# Tuning a minibinder against a Prevotellaceae DUF2019 protein

The target was a DUF2019 domain-containing protein from Prevotellaceae.

Target sequence: MRNIRTIEGALNLFEKNAIIQGEAIISGNYKICNKTHDIITKCINFLKKKNKMDLLLPYLEHKNVSVRYIAASALLPLYTKESKKTLKWIRKKDKSIIGLNAEITLDEWRKEKWMKIIKKLWPKPCVL

Starting binder: VISAEHIRQSALFALRNPYSAAGIPRERIKELGLIDSPETDELFDEAVRRFYRRHGLSPEDAQ

Every structure and outcome here was predicted by computation, and none was measured in a lab.

## 1. Leu32 to Arg and Leu43 to Tyr

As I read the prediction, changing the binder's Leu32 to Arg and Leu43 to Tyr was a loss for binding. Leu43, in helix 3, had rested against the target's Ile104 and Glu108, while Leu32, in helix 2, had no consistent partner. The mutant could not be placed reliably on the target, so a poor fit for the bulkier tyrosine was only a guess. The starting design remained the reference, the best so far.

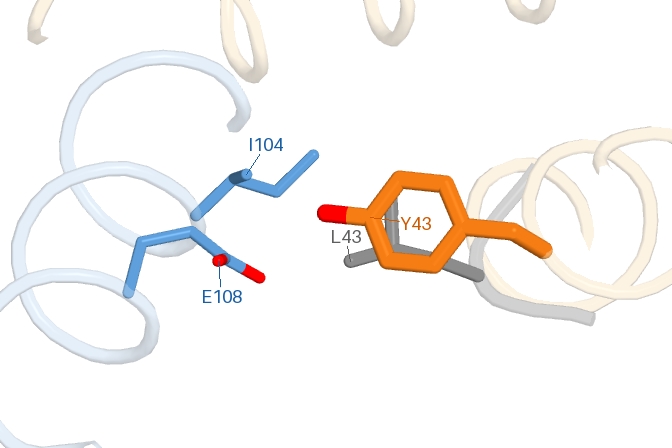
Leu43 to Tyr, with the old side chain in gray, the new one in orange and the target's Ile104 and Glu108 in blue. Throughout, dashed lines are the polar contacts of just the one model drawn; the text goes by what most predictions agree on, which may be fewer bonds.

## 2. Pro18 to Leu

The binder bearing Pro18 to Leu was predicted to engage the target more tightly than the reference did. In helix 1, proline had leaned only on the target's Trp114, whereas leucine also reached Thr105 and Glu108. Nearby, the binder's Asn17 and Ser20 gained hydrogen bonds to the target's His37 and Thr41. The longer nonpolar side chain probably filled the site better, and removing proline may have relaxed the helix. This mutant became the reference.

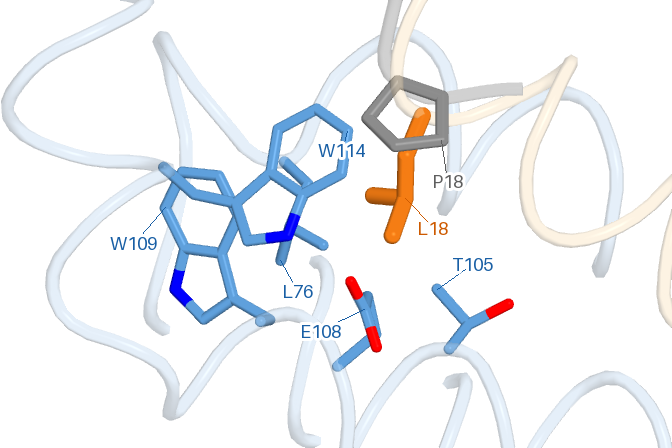
Pro18 to Leu among the target's Thr105, Glu108, Trp109 and Trp114.

## 3. Leu15 to Arg and Leu43 to Gln

After Leu15 to Arg and Leu43 to Gln, computed affinity turned out far lower. Arg15, in helix 1, kept leucine's contact with the target's Glu108 and added a salt bridge to it. Gln43 traded packing against the target's Ile104 and Glu108 for a hydrogen bond to Lys111, and the binder's Ile7 and Phe51 let go of the target's Ile97. New polar pairs apparently could not replace the lost nonpolar contact.

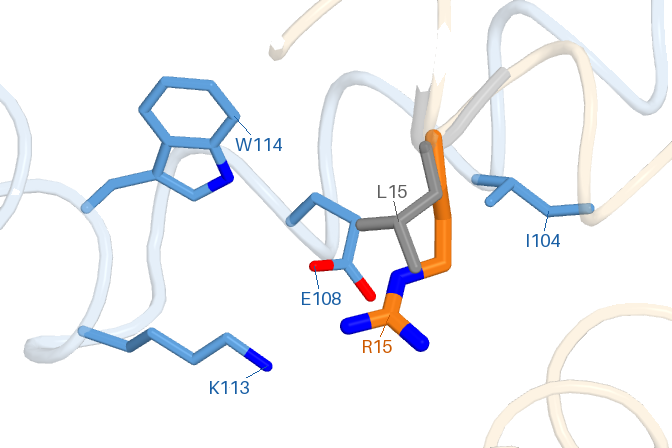
Leu15 to Arg near the target's Ile104, Glu108, Lys113 and Trp114.

## 4. Ala14 to Val and Pro25 to Thr

Per the predictions, Ala14 to Val with Pro25 to Thr appeared to boost binding. In helix 1, valine kept alanine's contacts with the target's Asn101 and Ile104 and added Thr105, which the binder's Leu18 gave up. Loop position 25 only grazed the target's Thr41 before and after. A snugger fit around valine seemed the likelier cause, but neither change was tried alone. Both were carried forward.

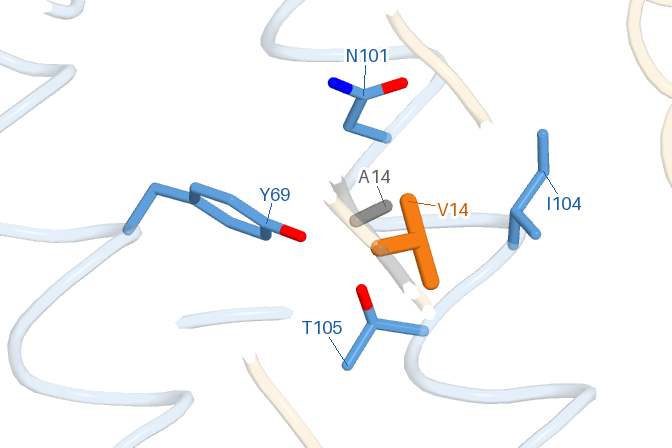
Ala14 to Val beside the target's Tyr69, Asn101, Ile104 and Thr105.

## 5. Gly23 to Trp and Arg54 to Met

In this binder, Gly23 to Trp with Arg54 to Met sharply reduced predicted binding. Arg54, in helix 3, had hydrogen-bonded to the target's backbone at Arg91 and Asp94, touched Leu100 and formed a salt bridge with Glu103. Methionine could offer none of those polar links. Tryptophan may also have strained the loop where Gly23 skimmed the target's Asn45 and Lys48, but no trustworthy bound structure emerged to check either idea.

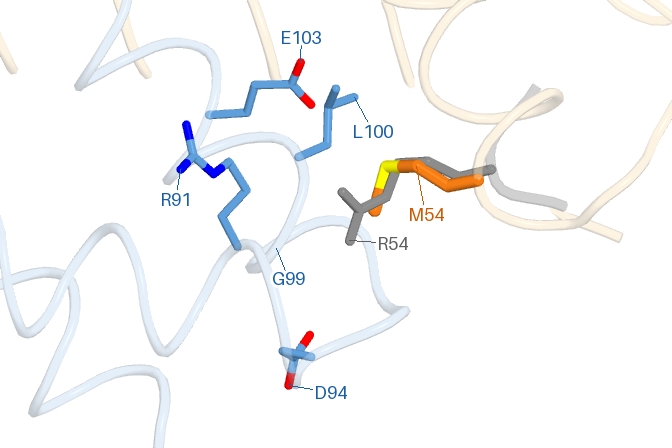
Arg54 to Met with the target's Arg91, Asp94, Leu100 and Glu103.

## 6. Leu15 to His and Arg26 to Ser

The way I saw it, Leu15 to His with Arg26 to Ser was a large loss for modelled binding. His15 hydrogen-bonded to the target's Glu108 and reached Trp114. In helix 2, Arg26 had lain along the target's Asn34 and His37 and formed a salt bridge with Asp38. Serine hydrogen-bonded to His37 and Asp38 but lacked arginine's length and charge, a plausible source of the damage.

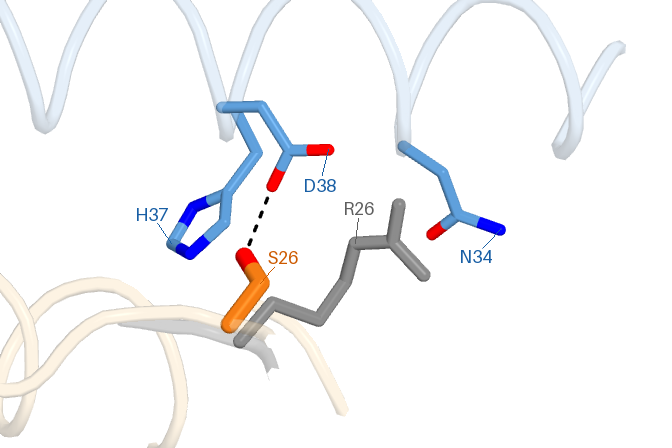
Arg26 to Ser facing the target's Asn34, His37 and Asp38.

## 7. Glu39 to Phe

With Glu39 to Phe, the binder was expected to hold the target less tightly than the reference did. This helix 3 glutamate had no lasting contact in the reference, while phenylalanine settled against the target's Lys111. Far away, the binder's Ile2 lost touch with the target's Ile97. The contacts gave no clear explanation, though a negative charge may have suited the nearby lysine better than a ring did.

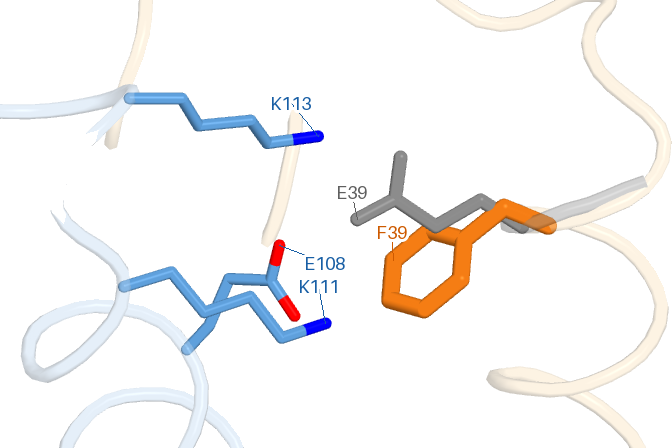
Glu39 to Phe near the target's Glu108, Lys111 and Lys113.

## 8. Ser20 to Ala

Predicted affinity following Ser20 to Ala came out essentially unchanged. The helix 1 serine had hydrogen-bonded to the target's Thr41. Alanine packed against that residue instead, as did the binder's Thr25. With both a hydroxyl and a methyl group, the target's threonine seemed to accept either kind of small neighbor. The reference kept Ser20.

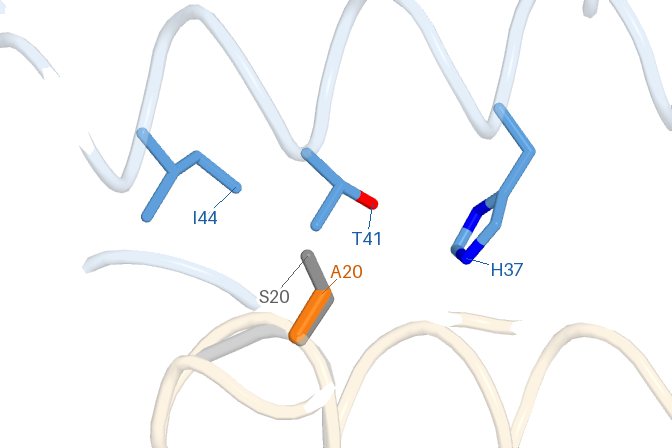
Ser20 to Ala beside the target's His37, Thr41 and Ile44.

## 9. Arg16 to Phe and Ala22 to Met

In the computed comparison, Arg16 to Phe with Ala22 to Met appeared to strengthen binding. Both sat in helix 1. Phe16 gave up arginine's hydrogen bond to the target's Asn34 but stayed against His37. Where Ala22 had only brushed the target, methionine reached into a hydrophobic patch of Pro77, Trp109, Ile117, Ile118 and Leu121. That burial was a tempting explanation, but this mutant could not separate the two changes. Both entered the reference.

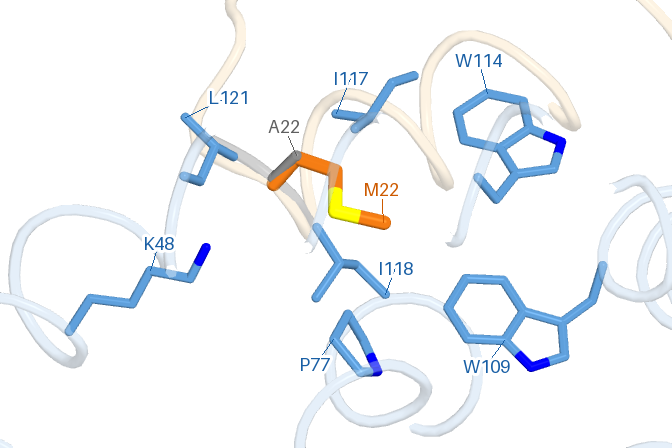
Ala22 to Met among the target's Pro77, Trp109, Ile117, Ile118 and Leu121.

## 10. Glu39 to Ser and Leu43 to Thr

Here, Glu39 to Ser with Leu43 to Thr greatly reduced modelled binding. In the current reference, Glu39 formed a salt bridge with the target's Lys111, despite sitting near the like-charged Glu108. Serine found no regular partner. Threonine lost leucine's hold on the target's Ile104 and Glu108 and only skimmed Asp107 and Lys111. Shortening both side chains probably left this stretch of helix 3 poorly anchored.

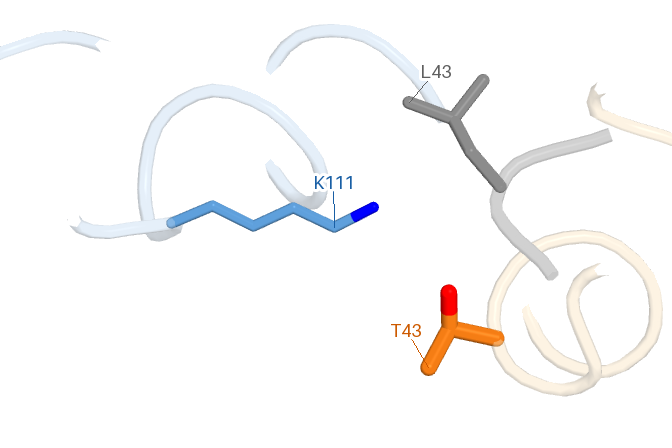
Leu43 to Thr near the target's Lys111, with the old binder laid onto the new pose.

## 11. Leu18 to Val and Phe51 to Ile

By my reading, Leu18 to Val with Phe51 to Ile was a heavy loss for predicted binding. Leu18 had touched the target's Glu108, Trp109 and Trp114, but valine reached only Trp114, and the binder's Leu15 and Tyr19 lost contacts too. In helix 3, Ile51 met the target's Leu100 as phenylalanine had. Suspicion therefore fell on valine, which was shorter than leucine and less suited to a helix.

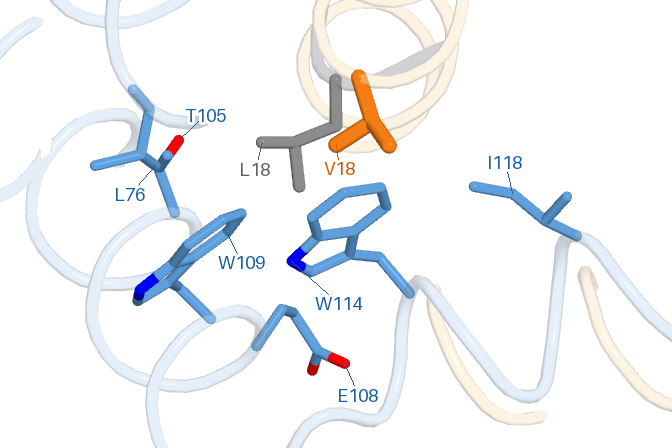
Leu18 to Val among the target's Thr105, Glu108, Trp109 and Trp114.

## 12. Ala11 to Phe and Ala21 to Ser

The mutant carrying Ala11 to Phe and Ala21 to Ser, both in helix 1, was predicted to bind less tightly than the reference. Ser21 preserved alanine's backbone hydrogen bond to the target's Lys48 and its fit against Ala74 and Pro77. Ala11 had scarcely reached the target's Asn101, whereas Phe11 pressed on Ile104. Meanwhile, the binder's Leu43 came off the target's Ile104 and Glu108, suggesting that the ring had displaced a useful neighbor.

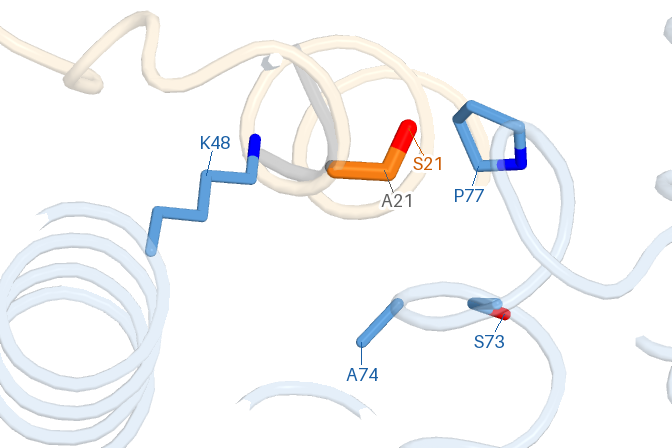
Ala21 to Ser beside the target's Lys48, Ser73, Ala74 and Pro77.

## 13. Leu15 to Ala and Arg26 to Asn

Following Leu15 to Ala and Arg26 to Asn, predicted affinity was much lower. Ala15 no longer reached the target's Glu108. Asn26 hydrogen-bonded to the target's His37 but lost arginine's packing and its salt bridge to Asp38. As in mutant 6, a short neutral residue seemed a poor substitute for Arg26, although Leu15 had changed both times as well.

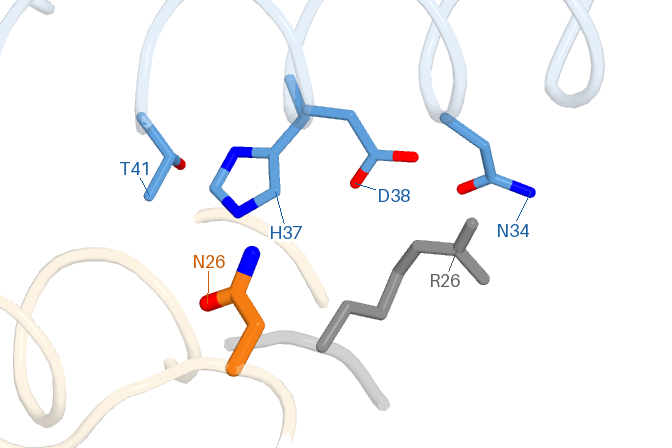
Arg26 to Asn facing the target's Asn34, His37, Asp38 and Thr41.

## 14. Phe51 to Tyr

Per the prediction, Phe51 to Tyr appeared to be neutral. Either ring lay against the target's Leu100, and no other contacts shifted. The added hydroxyl apparently found neither a partner nor an obstacle. The reference kept Phe51.

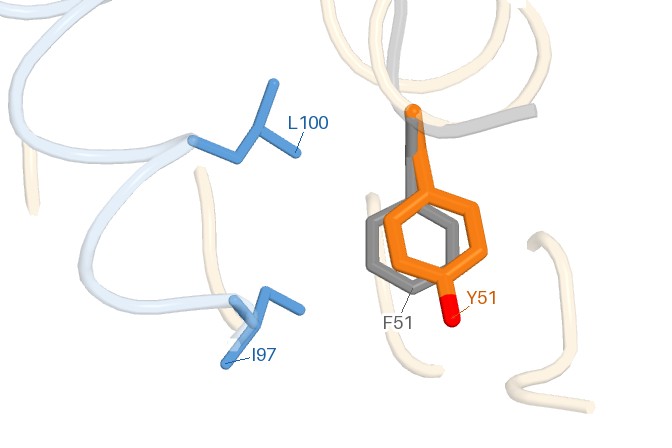
Phe51 to Tyr next to the target's Ile97 and Leu100.

## 15. Ile7 to Val and Met22 to Ala

In this binder, Ile7 to Val with Met22 to Ala did not appreciably alter computed binding. Ile7, in helix 1, had rested on the target's Ile97, which valine only grazed. Of the target patch that methionine had covered, Ala22 kept just Ile118. The contacts did not explain why so much lost packing cost so little. The result hinted that Phe16 had mattered in mutant 9, and the reference stayed as it was.

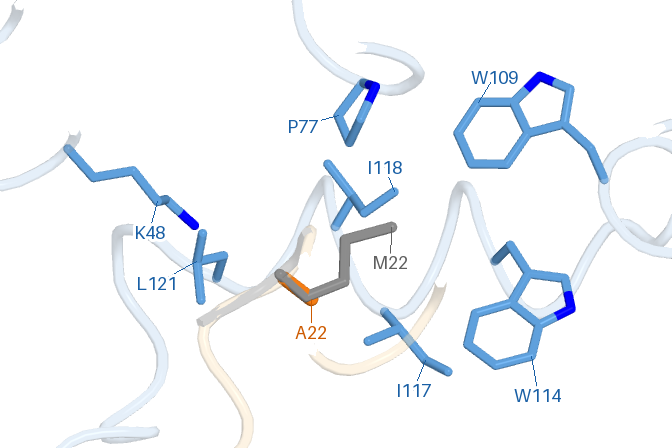
Met22 to Ala among the target's Pro77, Trp109, Ile117, Ile118 and Leu121.

## 16. Arg50 to Leu and Phe51 to Met

To my eye, Arg50 to Leu with Phe51 to Met was a non-event for predicted binding. Arg50, in helix 3, had formed salt bridges with the target's Glu103 and Asp107, while leucine simply leaned on Glu103. Met51 maintained contact with the target's Leu100. Those salt bridges may have been worth little once competition from water was counted. Neither change was kept.

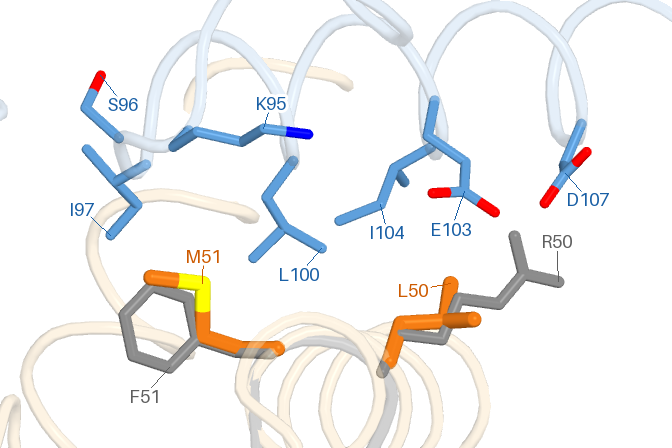
Arg50 to Leu and Phe51 to Met near the target's Ile97, Leu100, Glu103 and Asp107.

## 17. Ser10 to Tyr and Leu18 to Val

The binder bearing Ser10 to Tyr and Leu18 to Val was modelled as engaging the target far less tightly than the reference did. Ser10, in helix 1, had nestled against the target's Ile25 and Ile97 while hydrogen-bonding to Asn101, so tyrosine may have been too large. However, the mutant's position on the target was uncertain, and Val18 had already featured in another large drop.

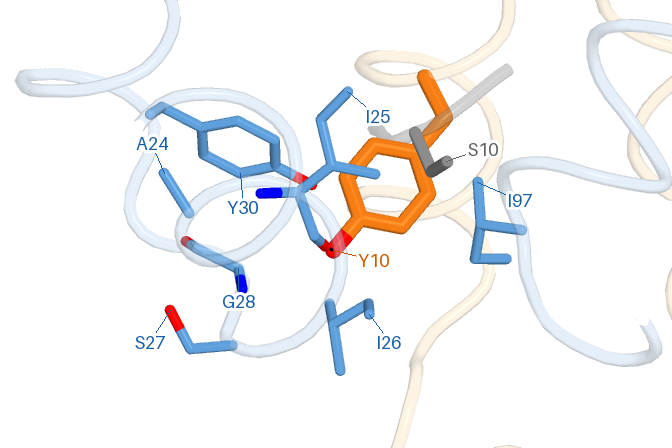
Ser10 to Tyr near the target's Ile25, Ile26, Tyr30 and Ile97.

## 18. Arg50 to Met

After Arg50 to Met, computed affinity turned out about the same. Methionine exchanged the salt bridges to the target's Glu103 and Asp107 for packing against Leu100, Glu103 and Ile104. As in mutant 16, nonpolar contact seemed able to stand in for charge here. The reference kept Arg50.

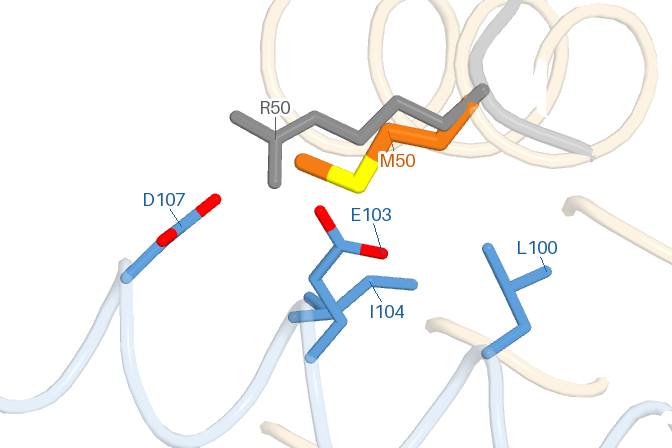
Arg50 to Met beside the target's Leu100, Glu103, Ile104 and Asp107.

## The final design

The best design was mutant 9, which carried Ala14 to Val, Arg16 to Phe, Pro18 to Leu, Ala22 to Met and Pro25 to Thr. It was predicted to bind far better than the start, and its interface was modelled with confidence.

Final binder: VISAEHIRQSALFVLFNLYSAMGITRERIKELGLIDSPETDELFDEAVRRFYRRHGLSPEDAQ

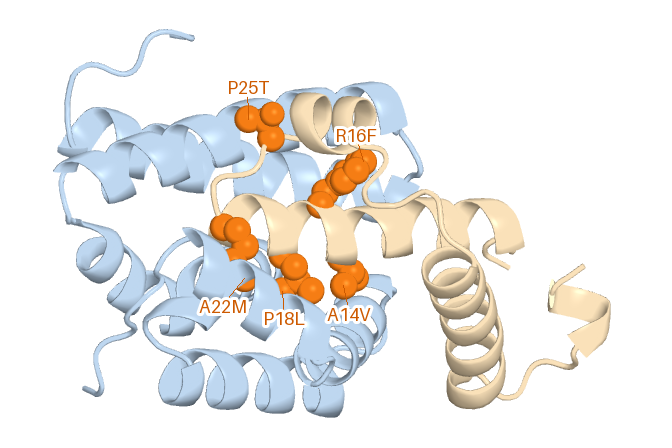
The final complex, with the target in pale blue, the binder in pale orange and the side chains that differ from the start as orange spheres.

## What this target wants from a binder

The predictions favored nonpolar side chains along the binder's helix 1. The clearest case was Leu18, against the target's Glu108, Trp109 and Trp114. Val14, facing the target's Ile104 and Thr105, and Phe16, on its His37, each arrived as half of a favorable pair. Met22 covered a hydrophobic patch but seemed dispensable. The binder's His6 and Phe13 also lined the interface, though neither was varied.

Elsewhere on the binder, the predictions favored keeping a small polar Ser10 by the target's Asn101, leucines at 15 and 43 by its Glu108, and an acidic Glu39 near its Lys111. They also favored long, positive side chains at Arg26 and Arg54, opposite the target's Asp38 and Glu103. Most of this evidence came from paired changes, so individual roles remained inferences. The binder tolerated alanine at 20, leucine or methionine at 50, and tyrosine or methionine at 51.

The changes to avoid, by these predictions, were bulky rings at binder positions 10, 11, 23 and 39, a shorter side chain at 18, polar replacements for Leu43, and neutral ones for Arg26 or Arg54. A new hydrogen bond or salt bridge did not rescue mutants that gave up established packing.